Scientist: The target is an HxlR family transcriptional regulator from Halobacteria: MSSTESRLTHGWNGTVAHPQASLISMTDLFGRKWCPVVLYRVLRDGPMGFSELKRDIDGISGKMLTESLDTLETGYGLVERSVVSDRPFRVTYEPTERGESLDPLLGEMLDWATEHMDPEVA

The starting minibinder is: MSKKKKLSKEERKLLKKLFKEEDQDVLEYIKENEDGDIDEEELEAFSKLYPEVGKRFEKYRKKNQ

The predicted pose of the binder on its target:
């Protein structure tokens, strides 16, 4: 007797209405080079300001950071802005509750990549 | 290549003034990137992320056309 059903449901609920559309939606977010990296930093080290993020993420340009923050906040609702000072006036970015819900997924992706990919291969 | 249009000195000074009011941390980035140029693409991205900065910058450009 096959236990294929058990394997499909063991670590993941395989009952979704639109799996292709869902996966495509995830690649719109995770297929952007900098959005997952920025989200990871905000999840780990937030709240963080723009200058802090730019300094801490190697190789990101101001343009790409700005676009990533807009995508994460306005596009997906994964980060939010808050005013933390009125003198001097400062804005930080921190995860939303929805953004925090992605933390386990990011962890699994990092674990898998560490085991099966060579991130420093070149 | 660096053929992209860059902000004028007056426009860069205005952007600093606007971010002094809207986000000191972005102002710090702009100051630290003093020898780097802010081009139209970066301005457009900032305008999306900071709509009030974008709105006030555009009013300045219309007034000075």
């Amino acid at each position: 007797m096959s236990s294929t059903e058990s394997r499909l449901t063991h670590g993941w609920n395989g009952t979704v209405a639109h799996p292709q559309a869902s996966l495509i939606s995830m690649t719109d977010l995770f297929g952007r080079k900098w959005c997952p990296v920025v989200l990871y930093r905000v999840l780990r080290d937030g709240p963080m300001g723009f200058s802090e993020l730019k300094r801490d993420i190697d190789g990101i340009s101001g343009k790409m950071l700005t676009e990533s923050l807009d995508t994460l906040e306005t596009g997906y609702g994964l980060v939010e802005r808050s005013v933390v000072s009125d003198r001097p006036f400062r804005v930080t970015y921190e995860p939303t509750e929805r953004g925090e819900s992605l933390d386990p997924l990011l962890g699994e992706m990092l674990d898998w990549a560490t085991e099966h990919m060579d991130p420093e291969v070149a | 290549m660096s053929k992209k249009k860059k902000l004028s000195k007056e426009e860069r000074k205005l952007l600093k003034k606007l971010f002094k009011e809207e986000d000191q941390d972005v102002l710090e980035y702009i100051k630290e990137n003093e020898d780097g140029d802010i081009d139209e693409e970066e301005l457009e991205a900032f305008s999306k992320l900071y709509p009030e900065v974008g709105k006030r910058f555009e009013k300045y450009r219309k007034k000075n056309q």

Colleague: All structures and effects on binding here are a model's predictions, presumably reasonable guesses rather than measurements.

Scientist: The first round makes three binder mutations, E28Q, E41N and E42D. What happens?

Colleague: The set is computed to be unfavorable. Originally, E28 in helix 2 forms a salt bridge with target R90, while E41 and E42 in helix 3 rest against target K63. The variant has no reliable placement. Removing two negative charges near basic residues may be responsible.

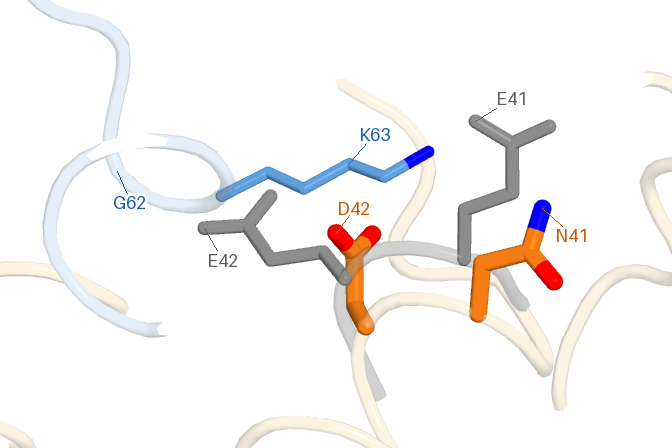
E42D and E41N near target G62 and K63, with old side chains gray, new ones orange and target residues blue. Dashes in these pictures mark polar contacts in a single prediction; some don't hold up in repeat predictions, and the text doesn't count them.

Scientist: What about D23V, Q24V and E32F?

Colleague: They are computed to be strongly unfavorable, leaving the binding position uncertain. Loop residue D23 normally hydrogen-bonds to the backbone of target V91, which a valine side chain cannot do. Q24, in helix 2, lies against target P88 and R90, whereas E32 only grazes the target. No single mutation can be blamed.

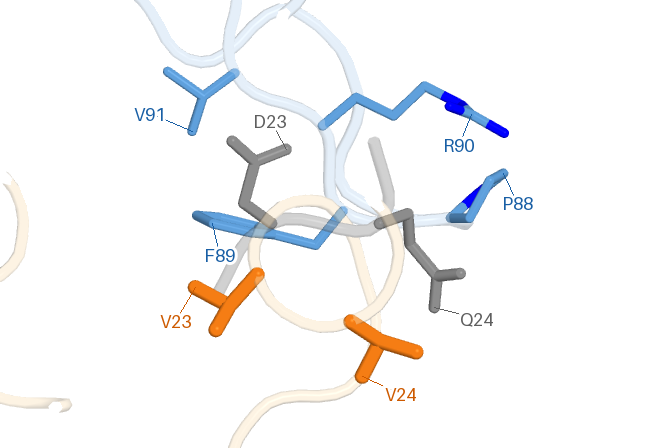
Q24V and D23V overlaid on the earlier pose, by target P88, F89, R90 and V91.

Scientist: And E21R, E41R and Y50R?

Colleague: This trio is also computed to be very unfavorable, with no dependable pose. E21, in helix 1, only brushes target F89. However, arginine at 41 would bring positive charge toward target K63, and the last mutation replaces a loop tyrosine that touches target R81 and hydrogen-bonds to target Y93.

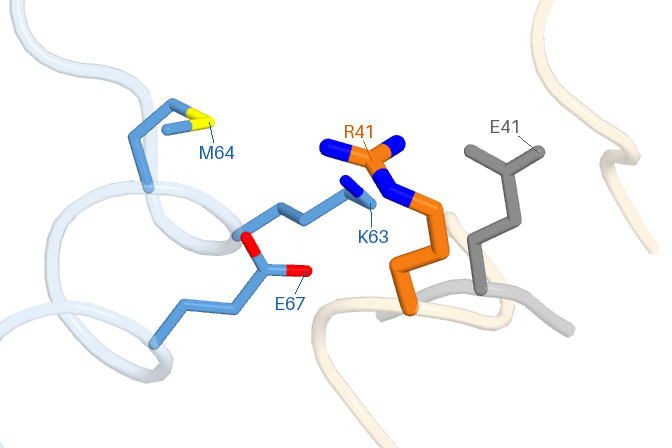
E41R overlaid on the earlier pose, by target K63, M64 and E67.

Scientist: How does E41D do alone?

Colleague: It is computed to be about neutral, so the starting design remains the running best. Aspartate still sits against target K63, suggesting that a shorter side chain is tolerated if it stays acidic.

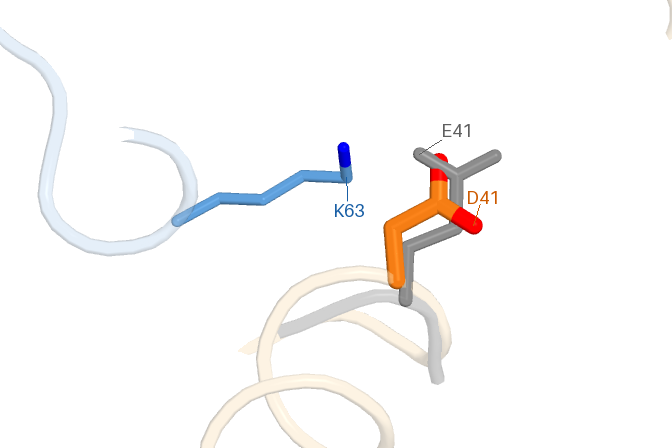
E41D beside target K63.

Scientist: Next come Q24N, V26E and E28Q.

Colleague: The combination is computed to be highly unfavorable, and the model cannot settle on a complex. V26, in helix 2, normally leans on target F50, an unpromising neighbor for a charged glutamate. The other mutations shorten the side chain beside target P88 and remove the charge paired with target R90.

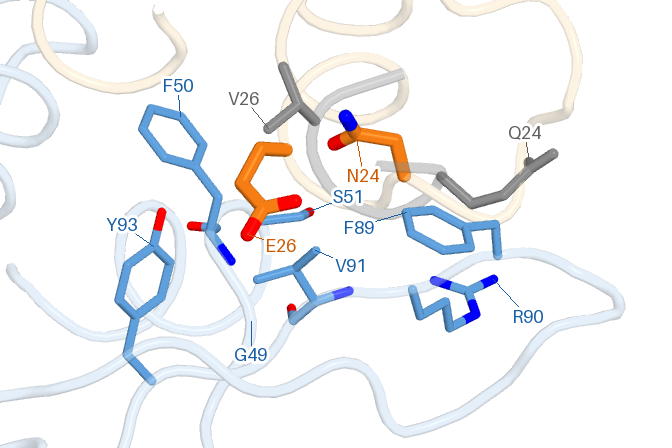
V26E and Q24N overlaid on the earlier pose, near target F50, S51, F89 and R90.

Scientist: What does D25G do?

Colleague: It is computed to be favorable and becomes the running best. D25, in helix 2, hydrogen-bonds to the backbone of target F50 and S51 and forms a salt bridge with R90, while glycine hardly reaches them. But binder E28 gains a hydrogen bond to target S51, A45 meets target E67, and L49 takes over from Y50 in packing against target R81. Perhaps removing the side chain lets the binder settle better.

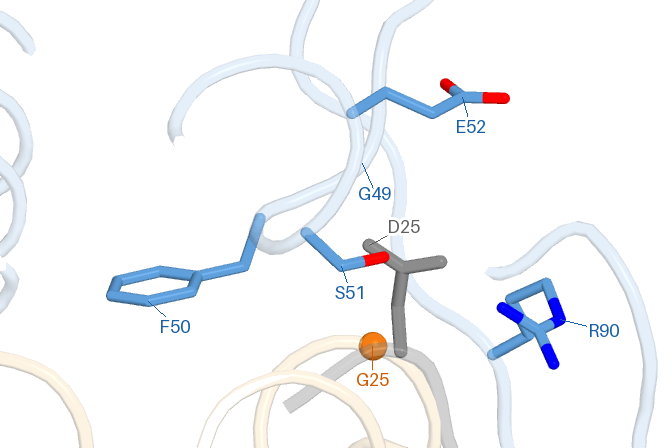
D25G beside target G49, F50, S51, E52 and R90.

Scientist: Building on that, what about Q24N alone?

Colleague: That is computed to be strongly unfavorable. Asparagine keeps the backbone hydrogen bond with target F89 but loses glutamine's packing against P88, F89 and R90. Binder D23 also loses its hydrogen bond to target V91, and the new contacts of A45 and L49 disappear. Position 24 seems to need enough reach to lie along this target loop.

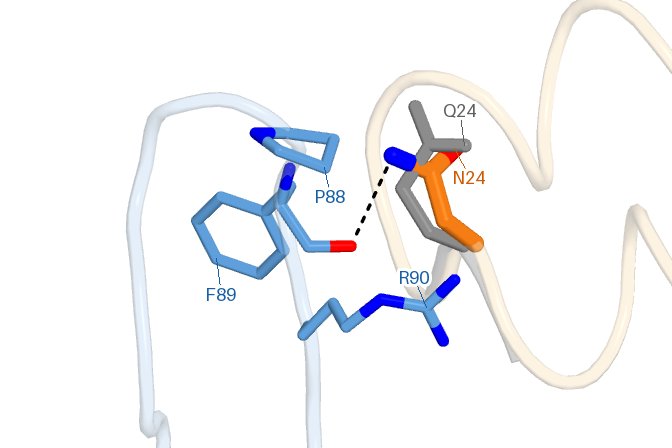
Q24N beside target P88, F89 and R90.

Scientist: And E41R by itself?

Colleague: The swap is computed to be very unfavorable. In the running best, E41 forms a salt bridge with target K63, whereas the arginine variant has no trustworthy pose. Since aspartate is tolerated here, repulsion between positive charges is a likely explanation.

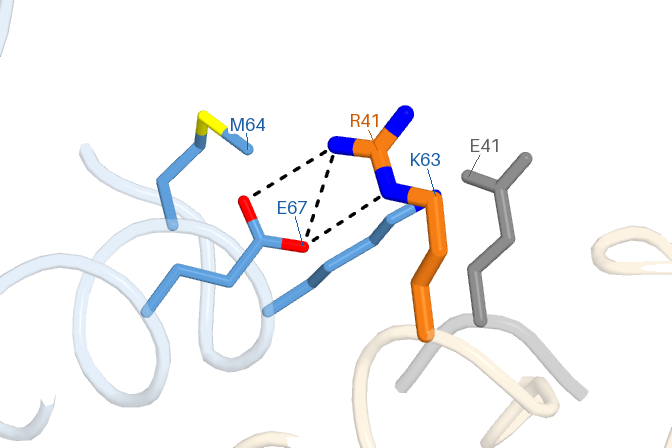
E41R near target K63, M64 and E67.

Scientist: The next round combines D23H, V26S and E41K.

Colleague: Together they are computed to be highly unfavorable, with placement unresolved. Lysine repeats the charge reversal beside target K63, serine offers target F50 less nonpolar surface, and histidine may not reproduce the hydrogen bond to target V91. Any of these could contribute.

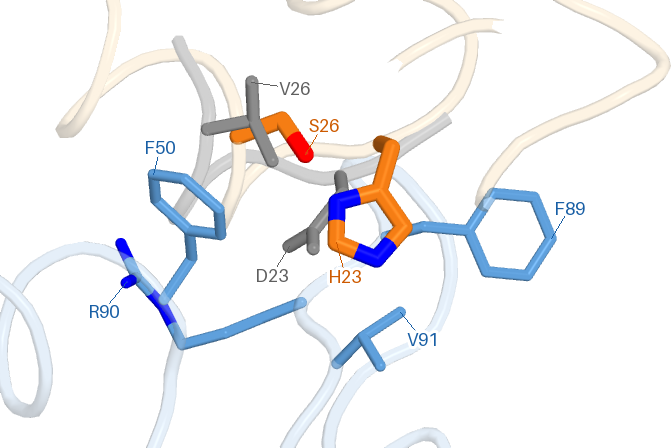
D23H and V26S overlaid on the earlier pose, by target F50, F89, R90 and V91.

Scientist: How about G25L, A45E and L49M?

Colleague: These are computed to be strongly unfavorable, and no clear binding mode emerges. In helix 3, A45 touches target T66 and E67, so glutamate could bring crowding and like charge. L49 nestles among target T66, L69, D70 and R81, where methionine may fit differently. Leucine also puts bulk back at 25.

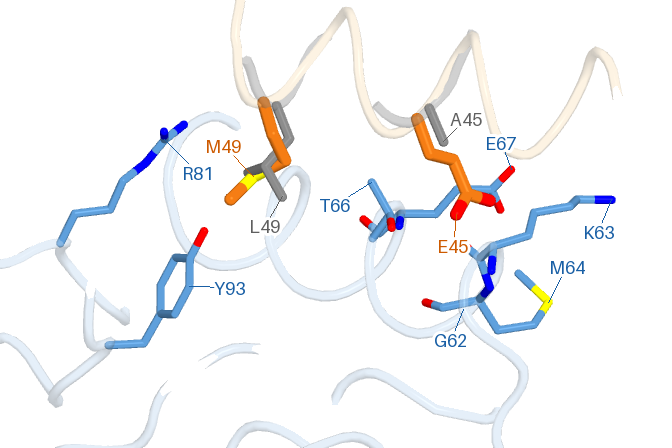
L49M and A45E overlaid on the earlier pose, near target T66, E67, R81 and Y93.

Scientist: What of E28L, E41P and L49W?

Colleague: The result is computed to be very unfavorable, again without a reliable pose. The first two remove the acids paired with target R90 and K63. Proline could also distort helix 3, and tryptophan may be too large for the site L49 occupies.

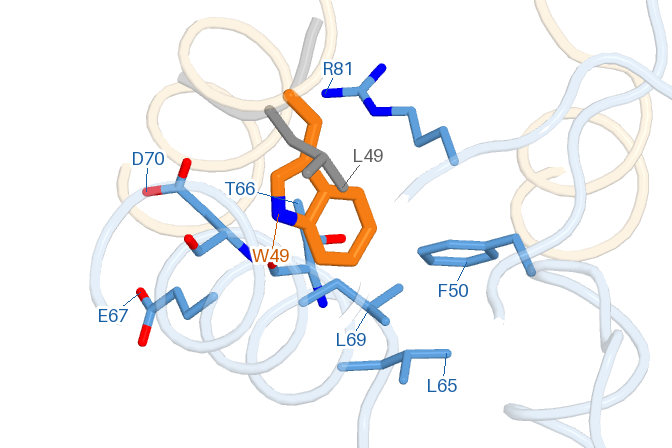
L49W overlaid on the earlier pose, near target T66, L69, D70 and R81.

Scientist: And the single mutation Y50V?

Colleague: It is computed to be highly unfavorable. Binder Y50 hydrogen-bonds to target Y93, and with valine the complex becomes uncertain. Valine lacks both the hydroxyl and the long aromatic side chain, so either could matter.

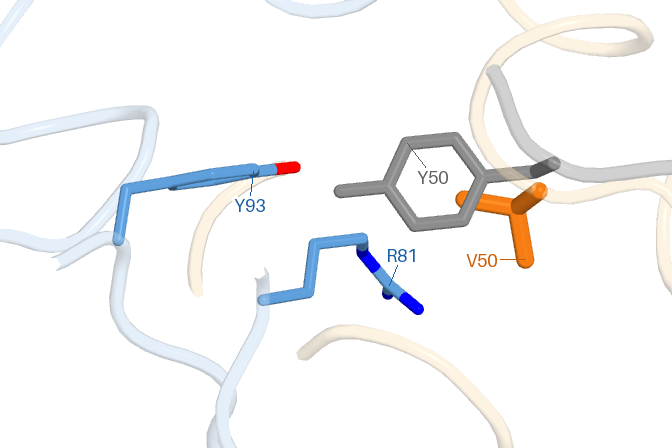
Y50V near target R81 and Y93.

Scientist: Next are E22I, Q24Y and F46L.

Colleague: This set is computed to be favorable, giving a new running best. Y24 keeps the packing against target P88 and R90 and the backbone bond with F89, though it no longer packs against F89. I22, in helix 1, skims target F89 and V91 just as glutamate does. L46, in helix 3, retains target T66 but loses F50, and binder A45 loses target E67. The contacts don't explain the gain, and no mutation can be singled out.

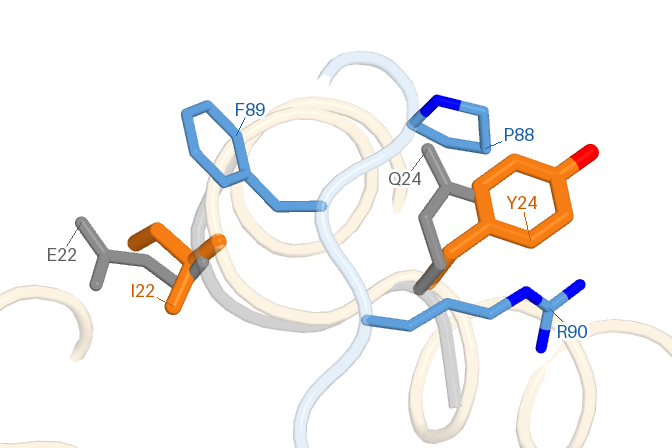
Q24Y and E22I near target P88, F89 and R90.

Scientist: What happens with Y24Q, G25D and D37E?

Colleague: They are computed to be strongly unfavorable. Q24 regains packing against target F89, and loop position 37 has no steady contact either way. D25 recovers its hydrogen bonds and salt bridge, but sits close to negatively charged target E52, while binder E28 loses its bond to target S51. That fits the earlier preference for glycine, although this round doesn't isolate it.

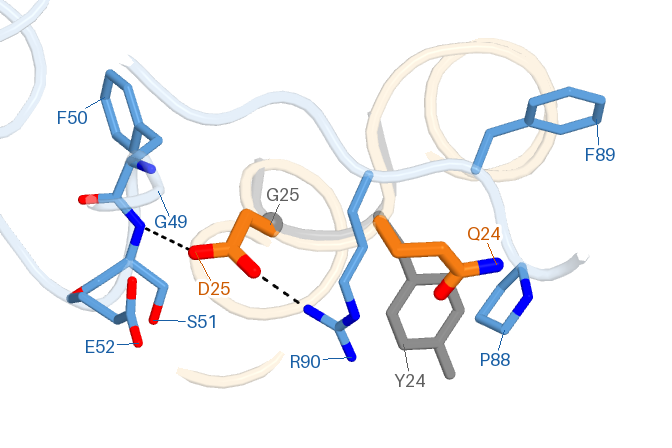
G25D and Y24Q near target F50, S51, E52, P88 and R90.

Scientist: And V26L, E28H and E42W?

Colleague: The three are computed to be very unfavorable, leaving no convincing placement. Histidine gives up the acid that engages target S51 and R90. Leucine adds bulk against target F50, and tryptophan replaces an acid beside target K63 with a large ring. Lost charge pairing and crowding are both plausible.

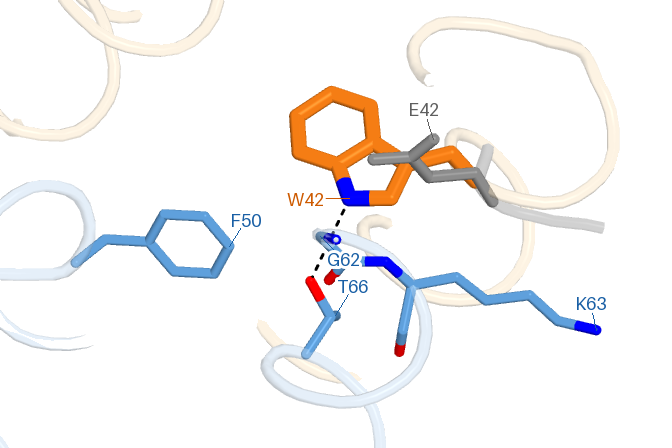
E42W near target F50, G62, K63 and T66.

Scientist: What about K13E, L27A and E32K?

Colleague: The combination is computed to be favorable and becomes the running best. None of these positions, 13 in helix 1 or 27 and 32 in helix 2, touches the target steadily before or after. Instead, binder loop residue D35 gains a salt bridge with target K54, packing against S61 and a hydrogen bond to the backbone of G62. The mutations may reposition that loop indirectly.

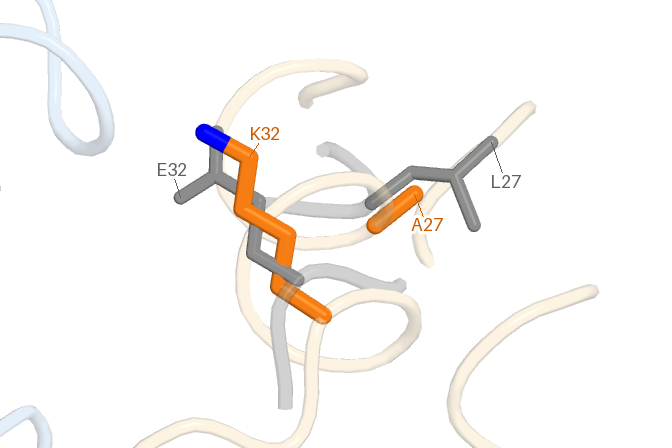
E32K and L27A, with no target residue close enough to be drawn.

Scientist: How do Y24F, L49E and Y50W fare?

Colleague: They are computed to be highly unfavorable, with no reliable pose. Glutamate at 49 would put charge near target L69 and the acidic D70. Tryptophan lacks the tyrosine hydroxyl available to target Y93, and phenylalanine removes another hydroxyl at 24. Their separate effects are unknown.

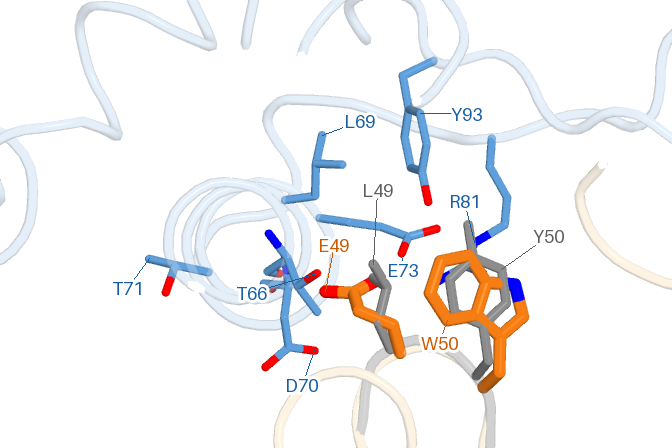
L49E and Y50W overlaid on the earlier pose, near target L69, D70, R81 and Y93.

Scientist: Which design comes out best overall?

Colleague: The one carrying K13E, E22I, Q24Y, D25G, L27A, E32K and F46L. It is computed to be far more favorable than the start, with a confidently predicted interface: MSKKKKLSKEERELLKKLFKEIDYGVAEYIKKNEDGDIDEEELEALSKLYPEVGKRFEKYRKKNQ

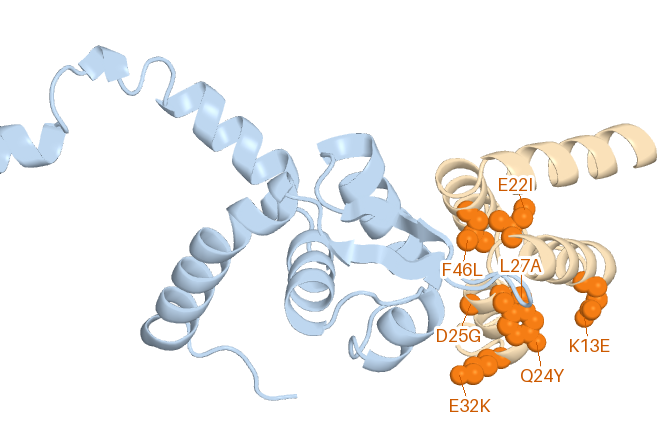
The final complex, with the target pale blue, the binder pale orange and side chains that differ from the start as orange spheres.

Scientist: So what does this target want from a binder?

Colleague: The predictions favor acids facing its basic residues: binder E28 at target R90, E34 and D35 at K54, and glutamate or aspartate at 41 beside K63. They favor tyrosine or glutamine at 24 along target P88 and R90, glycine at 25, and Y50 reaching target Y93.

The best design also keeps D23 bonded to the backbone of target V91, V26 and Y29 against target F50, E42 beside target K63, and nonpolar A45, L46 and L49 around target T66. None of these is changed alone, so their individual requirements are less certain.

The clearest things to avoid are positive charge at 41, the shorter asparagine at 24 and valine at 50. Aspartate at 25 is also disfavored, despite its many predicted contacts.